The target is the abortive phage resistance protein abiP from Erythrobacteraceae, or possibly one domain of it.

Target sequence: MVYFLRHRGAAGMMRSWEKTYEKYQNDLGHYFRFLYHLVRYVDRSATDEKHFYIQILRATLSESELILIAVNCCYGEGRDKFKKLVEDHALLHNLSEKAQREFDLGKMMGSGAFGA

Starting minibinder: GEKKIRDLTMKYLLMSIQNHVKEIKLLVDKEDIEEAEAAINHLKTVIRTVKKMLKMPQMASPKNKKLARKVLKEAKRELKKYKKQLKKVKKRN

Folding the sequences together gives this model.
Amino acid sequence: MVYFLRHRGAAGMMRSWEKTYEKYQNDLGHYFRFLYHLVRYVDRSATDEKHFYIQILRATLSESELILIAVNCCYGEGRDKFKKLVEDHALLHNLSEKAQREFDLGKMMGSGAFGA
Amino acid sequence: GEKKIRDLTMKYLLMSIQNHVKEIKLLVDKEDIEEAEAAINHLKTVIRTVKKMLKMPQMASPKNKKLARKVLKEAKRELKKYKKQLKKVKKRN
Repeated sequence: MVYFLRHRGAAGMMRSWEKTYEKYQNDLGHYFRFLYHLVRYVDRSATDEKHFYIQILRATLSESELILIAVNCCYGEGRDKFKKLVEDHALLHNLSEKAQREFDLGKMMGSGAFGA
Repeated sequence: GEKKIRDLTMKYLLMSIQNHVKEIKLLVDKEDIEEAEAAINHLKTVIRTVKKMLKMPQMASPKNKKLARKVLKEAKRELKKYKKQLKKVKKRN
């Protein structure tokens, strides 16, 4: 699935994402909504342990998941609300520079998403 | 209070990890050697992370401990599955 997304320009990425999302809508939609609400919950929390919980979350996200999160934030439902949380908490910090270039993420996401 | 926030945050983290383990088949082409090797390495990291979570003070809730052990079992099962699949793919190539 992720290889299908890697080697396309912005327009090709949008078409590939739409086809992937249509095919796996129930699973991917649930996954992204849950992840969004988790990050939002931590972000709004009064705890001084936010960084700790986000570090655990980042450690358990695969590069494939990071790519799907990024694509959702750039081209999908994540554009409206999830993208800012991803940027604020550097959720894509562990995404390789190679993948960032291959998916042209630097122009579509604020540098904060990648940890500066 | 802080106990309630802590227990809920740990629960949601475990549910997020569980969802990842459950949906890994949507993210990985099991016939692609490079992707399968990456999945194996990541599942090892997930297992290590959940084992670490079980030892944290934040893992105080018995329900969260039970969920963490369930997630570990599921992650180990997926790891075995991808190792077997990778072995089959390598024999064919």

Nothing here has been measured: every structure and every effect on binding is a prediction.

## Variant 1: I5L

I5, in the binder's first helix, only grazes target Y41 and S45. With I5L, binding should weaken, so the starting design remains the baseline. The variant cannot be placed reliably on the target, and such slight contacts do not explain why.

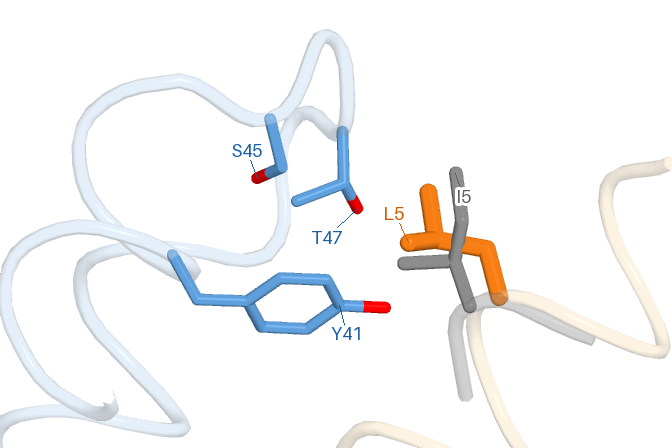
I5L near target Y41, S45 and T47, with the old side chain gray, the new one orange and target residues blue. These views use one predicted model apiece and draw its polar contacts as dashes; the description keeps to bonds found in a majority of the models.

## Variant 2: Q58Y

Q58, in a binder loop, hydrogen-bonds to target E49 and rests against F52. Once Q58Y is made, the predicted interaction is badly undermined, and no dependable pose emerges. A rigid ring may be unable to serve both neighbors as the flexible amide does.

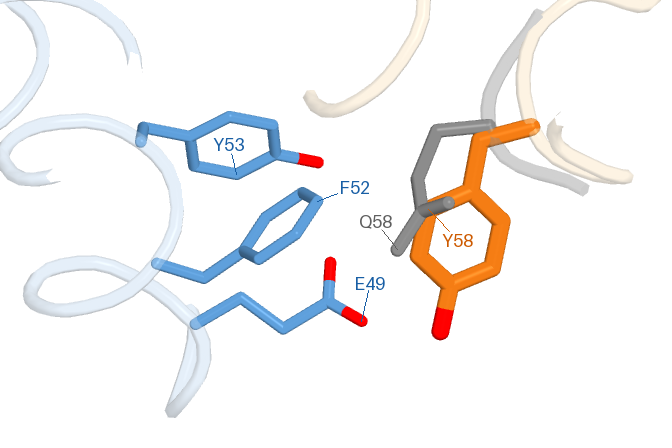
Q58Y laid onto the earlier pose, with target E49, F52 and Y53.

## Variant 3: M15K and T49I

Binder M15, in the first helix, lies against target F34, and binder T49, in the second, against target T60. Predicted binding after M15K and T49I falls sharply, leaving the pose uncertain. A charge beside the F34 ring could be costly, but the two edits cannot be separated.

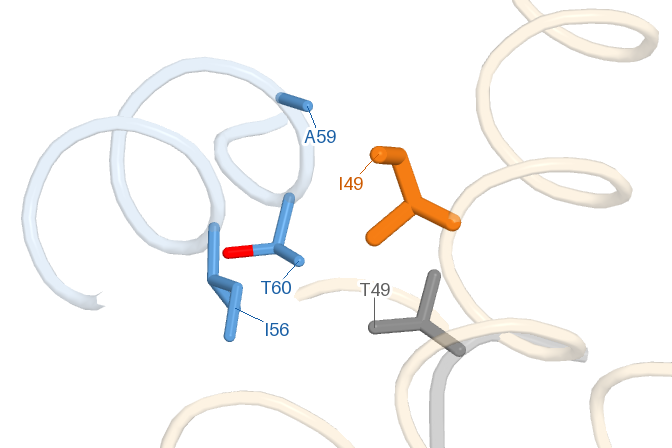
T49I with target I56, A59 and T60.

## Variant 4: L27T and E35A

Binder L27, in the first helix, leans on target E65 and L68, while binder E35, in the second, just brushes target Y3. When L27T and E35A are applied, binding should weaken greatly. There is no trustworthy pose to inspect. The small, polar threonine may give up useful nonpolar contact, though the lost glutamate could also matter.

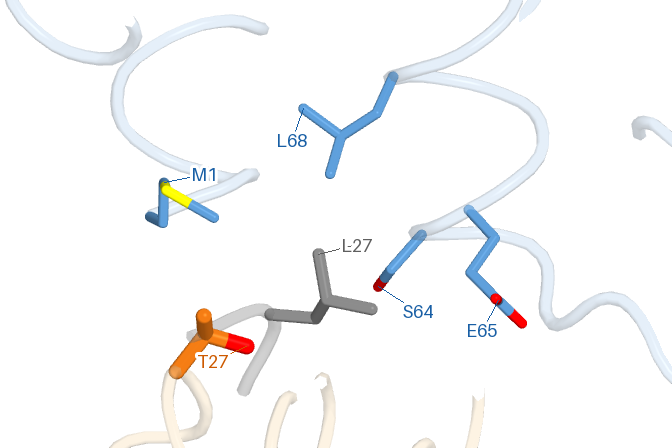
L27T laid onto the earlier pose, with target M1, S64, E65 and L68.

## Variant 5: L27V

The same leucine, beside target E65 and L68, now changes alone. With L27V, the modelled interaction is severely undermined, again without a settled pose. Valine is nonpolar, so polarity cannot be the whole story. Both valine and threonine are short and beta-branched, which suggests that leucine's reach, or its greater comfort in a helix, matters here.

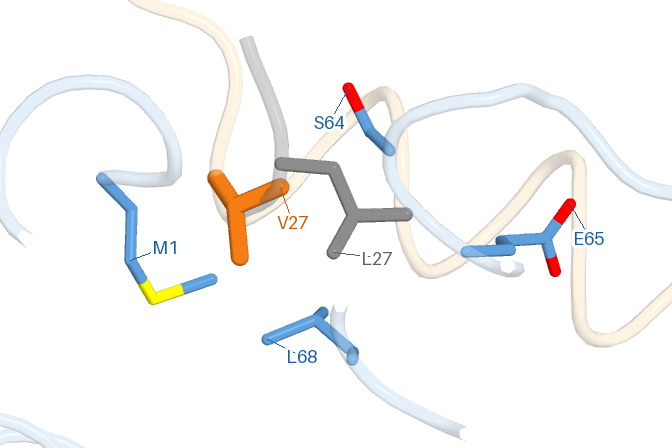
L27V laid onto the earlier pose, with target M1, S64, E65 and L68.

## Variant 6: Y12Q and T49M

Binder Y12, in the first helix, sits against target F34, and binder T49 against target T60. Binding after Y12Q and T49M is predicted to drop, and the placement becomes unreliable. Removing an aromatic partner for F34 is a plausible cause, but the methionine may share the blame.

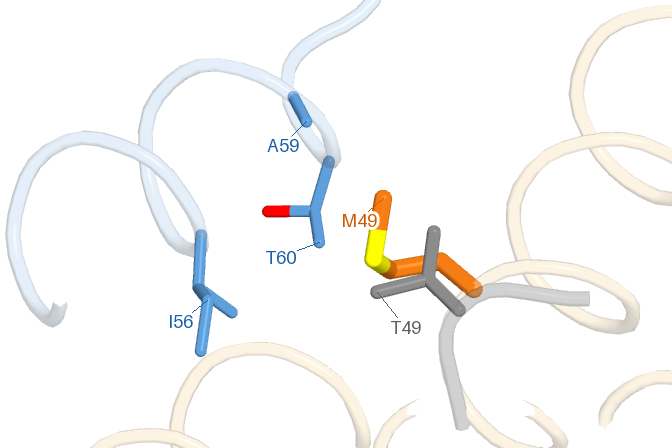
T49M with target I56, A59 and T60.

## Variant 7: L13W

L13, in the binder's first helix, nestles among target Y53, I56 and L57. When L13W is applied, binding should be much weaker. No convincing complex forms, probably because the indole is too bulky for a space that suits leucine.

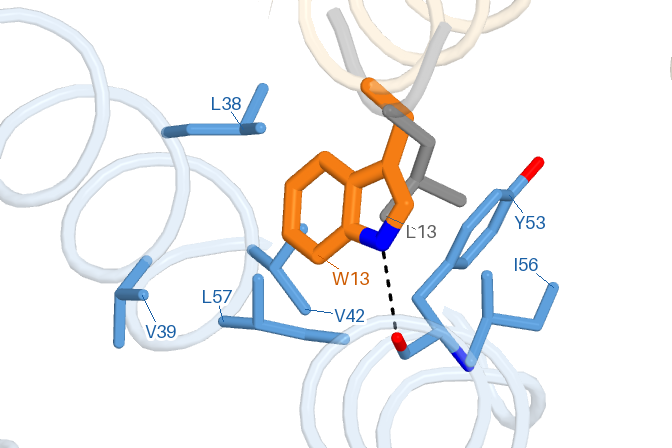
L13W with target L38, V39, V42, Y53, I56 and L57.

## Variant 8: E2D

E2, at the start of the binder's first helix, has no lasting contact with the target. Once E2D is made, the predicted interaction is strengthened, and this variant becomes the baseline.

D2 hydrogen-bonds to target T47, despite lying near the like charge of E49, and the pose shifts. Binder K4 now meets target Y41, and binder I5 and R6 take over target Y53 from T9, M10 and L13. The shorter carboxylate may help anchor this end of the helix, though the gain could owe more to the overall reseating than to one bond.

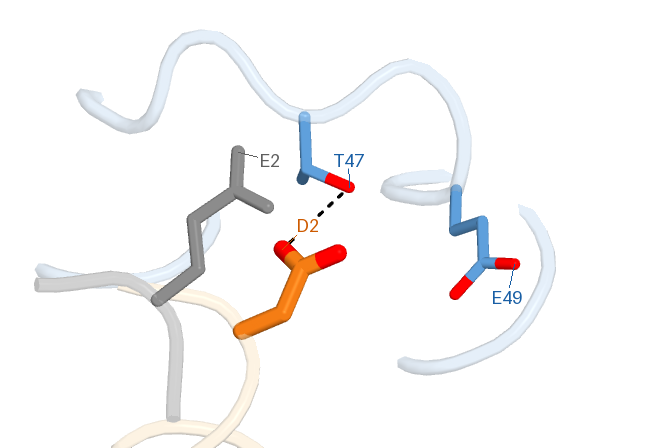
E2D with target T47 and E49, the old binder laid onto the new pose.

## Variant 9: K30S

Binder K30, far along the first helix, makes only glancing contact with target Y3. Predicted binding after K30S is reduced. The serine finds no steady partner and the pose moves: binder T9 and L13 return to target Y53, while D2 loses target T47 and K4 loses target Y41. The long lysine may help hold the helix in its new seat, although its light contact hardly explains such distant changes.

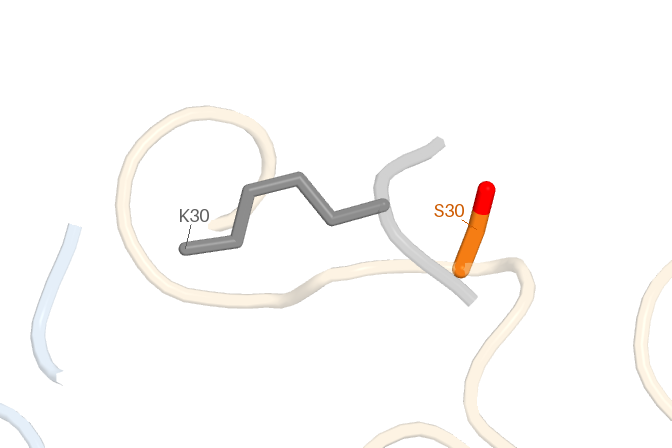
K30S, the old binder laid onto the new pose, with no target residue close enough to draw.

## Variant 10: Y12F

In the baseline pose, binder Y12 hydrogen-bonds to target Y31 and is surrounded by Y31, F34, L35, L38 and L57. When Y12F is applied, binding should strengthen, and the edit joins E2D in the baseline.

F12 loses the hydrogen bond but keeps all those neighbors and adds target L61. Elsewhere, binder S16 reaches target Y31 and binder K22 forms a salt bridge with target D27, while binder E23 loses its bond to target S64. This largely hydrophobic pocket seems to prefer a plain ring to a buried hydroxyl, consistent with the poorer showing of the variant carrying glutamine here.

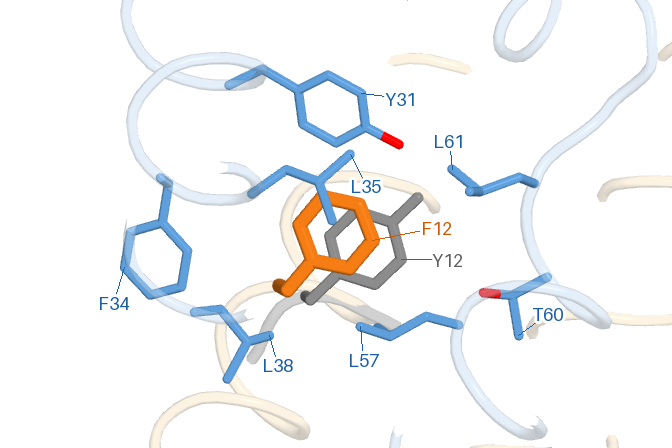
Y12F among target Y31, F34, L35, L38, L57, T60 and L61.

## Variant 11: M56F

M56, in a binder loop, rests on target F52. Once M56F is made, the computed interaction is weakened, so methionine stays. The ring touches both F52 and I56 of the target, but the pose shifts, parting binder D2 from target T47 and binder K4 and I5 from target Y41. The local gain apparently costs the grip at the start of the first helix.

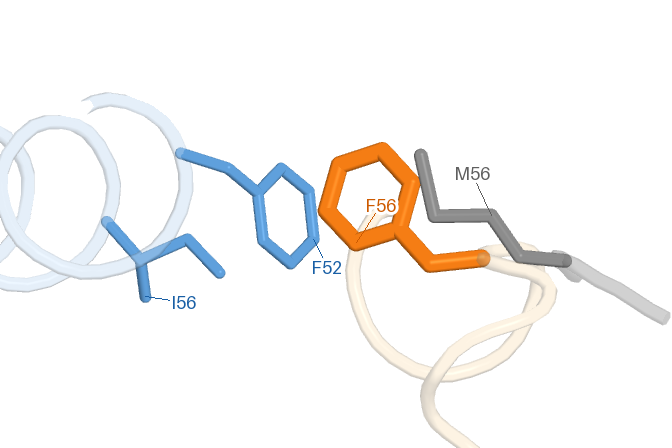
M56F with target F52 and I56, the old binder laid onto the new pose.

## Variant 12: T9L

T9, in the binder's first helix, lightly touches target L38, Y53 and I56. Binding after T9L is predicted to fall steeply, and no reliable pose remains. The hydrophobic surroundings look inviting, but there may be too little room for leucine between the helix and the target.

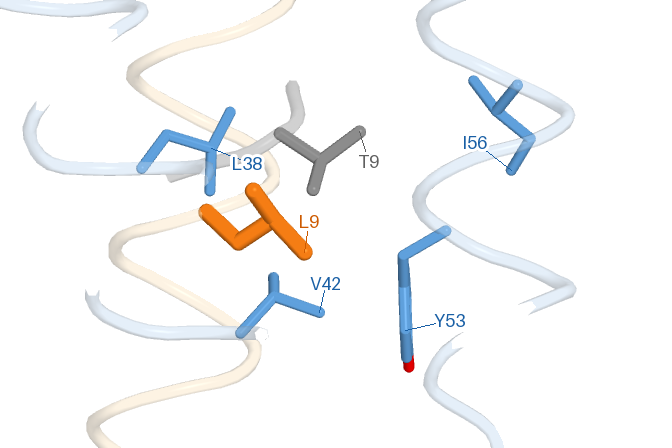
T9L laid onto the earlier pose, with target L38, V42, Y53 and I56.

## Variant 13: H20R

Binder H20, midway along the first helix, lies against target E65. With H20R, binding should stay about the same, and the edit is not kept. The arginine makes a salt bridge with E65 and a hydrogen bond to target S62. The cost of desolvating and ordering a long, charged side chain may cancel what those bonds offer.

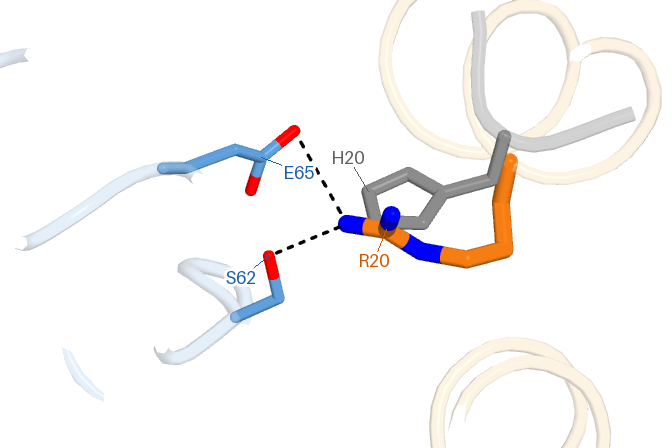
H20R with target S62 and E65.

## Variant 14: L8A

L8, in the binder's first helix, sits against target L38. Once L8A is made, the predicted interaction is roughly preserved, and the baseline stands. The alanine only skims target F34 and L38; binder T9 gains target Y53, and D2 loses its bond to target T47. Neither the leucine nor that bond appears essential.

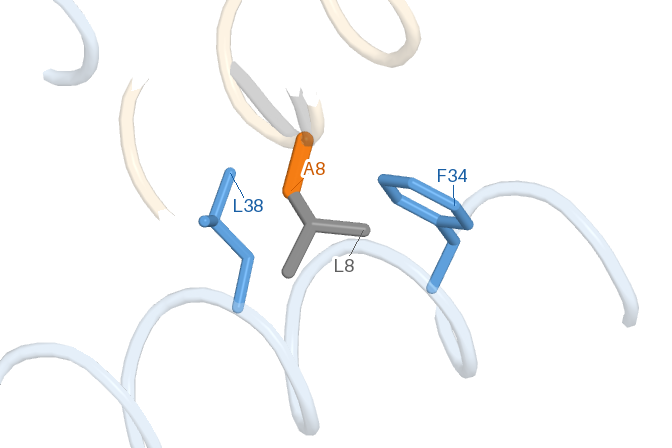
L8A with target F34 and L38.

## Variant 15: N19Q

N19, in the binder's first helix, just reaches target Y31. Predicted binding after N19Q is essentially unchanged, so asparagine stays. The longer amide brushes target M1, D27 and L28 without engaging any firmly, which suggests a peripheral position.

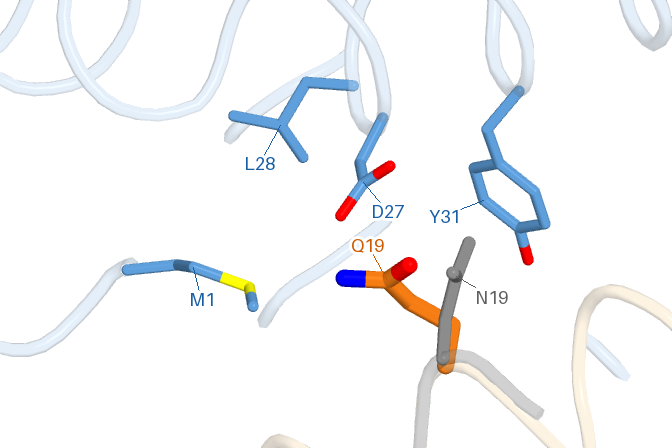
N19Q with target M1, D27, L28 and Y31.

## Variant 16: L8M and H20K

Binder L8 contacts target L38, and binder H20 contacts target E65. When L8M and H20K are applied together, binding should strengthen, and both enter the baseline.

M8 spreads across target F34, L38 and Y41, whereas K20 only grazes target S62 and E65. Binder H42 loses contact with target L61. Flexible methionine may cover a hydrophobic patch that neither leucine nor alanine makes much use of, but neither edit is tested alone, so the credit belongs to the pair.

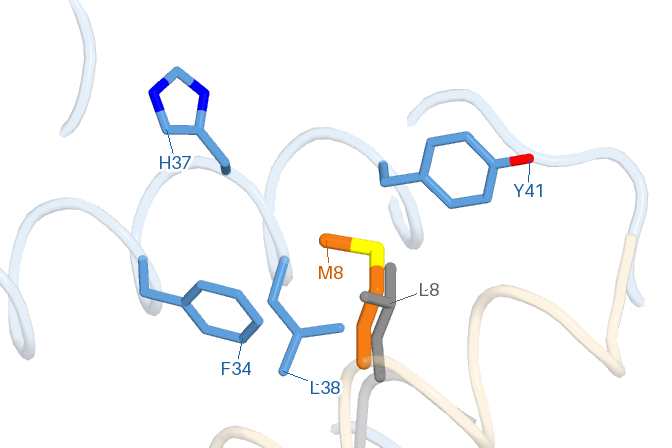
L8M with target F34, H37, L38 and Y41.

## Variant 17: T49Q

Binder T49, in the second helix, now only skims target I56. Once T49Q is made, the modelled interaction is about as strong as the baseline's, and the edit is left out. Q49 lies more fully against I56, while binder F12 gains target T60 and binder K22 gains target Y24, to no net benefit. Since a larger residue is tolerated here, the earlier losses with isoleucine and methionine may stem from their partner edits, though the pose has since changed.

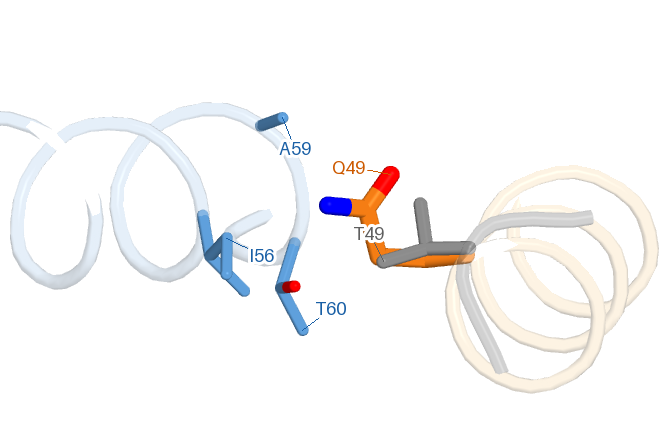
T49Q with target I56, A59 and T60.

## What the target wants

The best design carries E2D, L8M, Y12F and H20K, and is predicted to bind far better than the start.

Final minibinder: GDKKIRDMTMKFLLMSIQNKVKEIKLLVDKEDIEEAEAAINHLKTVIRTVKKMLKMPQMASPKNKKLARKVLKEAKRELKKYKKQLKKVKKRN

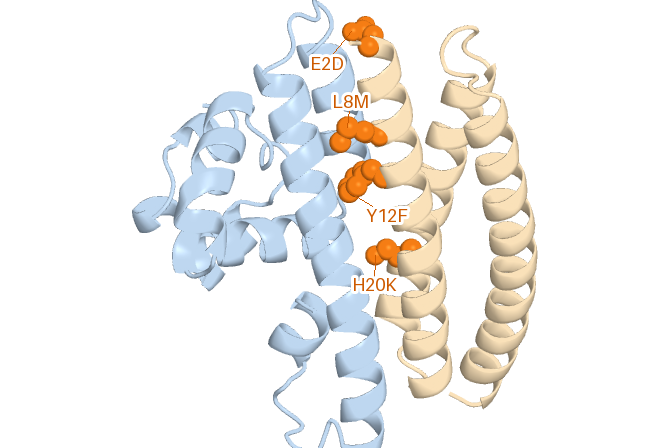
The final complex, with the target pale blue, the binder pale orange and the side chains that differ from the start as orange spheres.

The predictions favor a long first helix laid across the target's hydrophobic face. At its center, binder position 12 does best with phenylalanine, in the pocket of target Y31, F34, L35, L38, L57 and L61. Nonpolar side chains flank it: binder I5 against target Y41, V42 and Y53, M8 and M15 around target F34, and L13 against target I56 and T60. Farther along, binder L26 covers target W17 and Y24, and binder L27, best left as leucine, meets target Y3.

Polar contacts complete the interface. Aspartate is favored over glutamate at binder position 2, beside target T47, and lysine over serine at 30, where it ends up hydrogen-bonded to target Y3. Binder S16 bonds to target Y31, K22 to target D27 and E23 to target Y24. From the second helix, binder H42 bonds to the backbone of target T60 and S62.

The predictions argue against extra bulk at binder positions 9 and 13, aromatic rings at loop positions 56 and 58, short beta-branched residues at 27, and even leucine at 5. Arginine at 20 and glutamine at 19 or 49 bring no expected gain, so a new contact is worth judging by how the whole binder sits afterwards.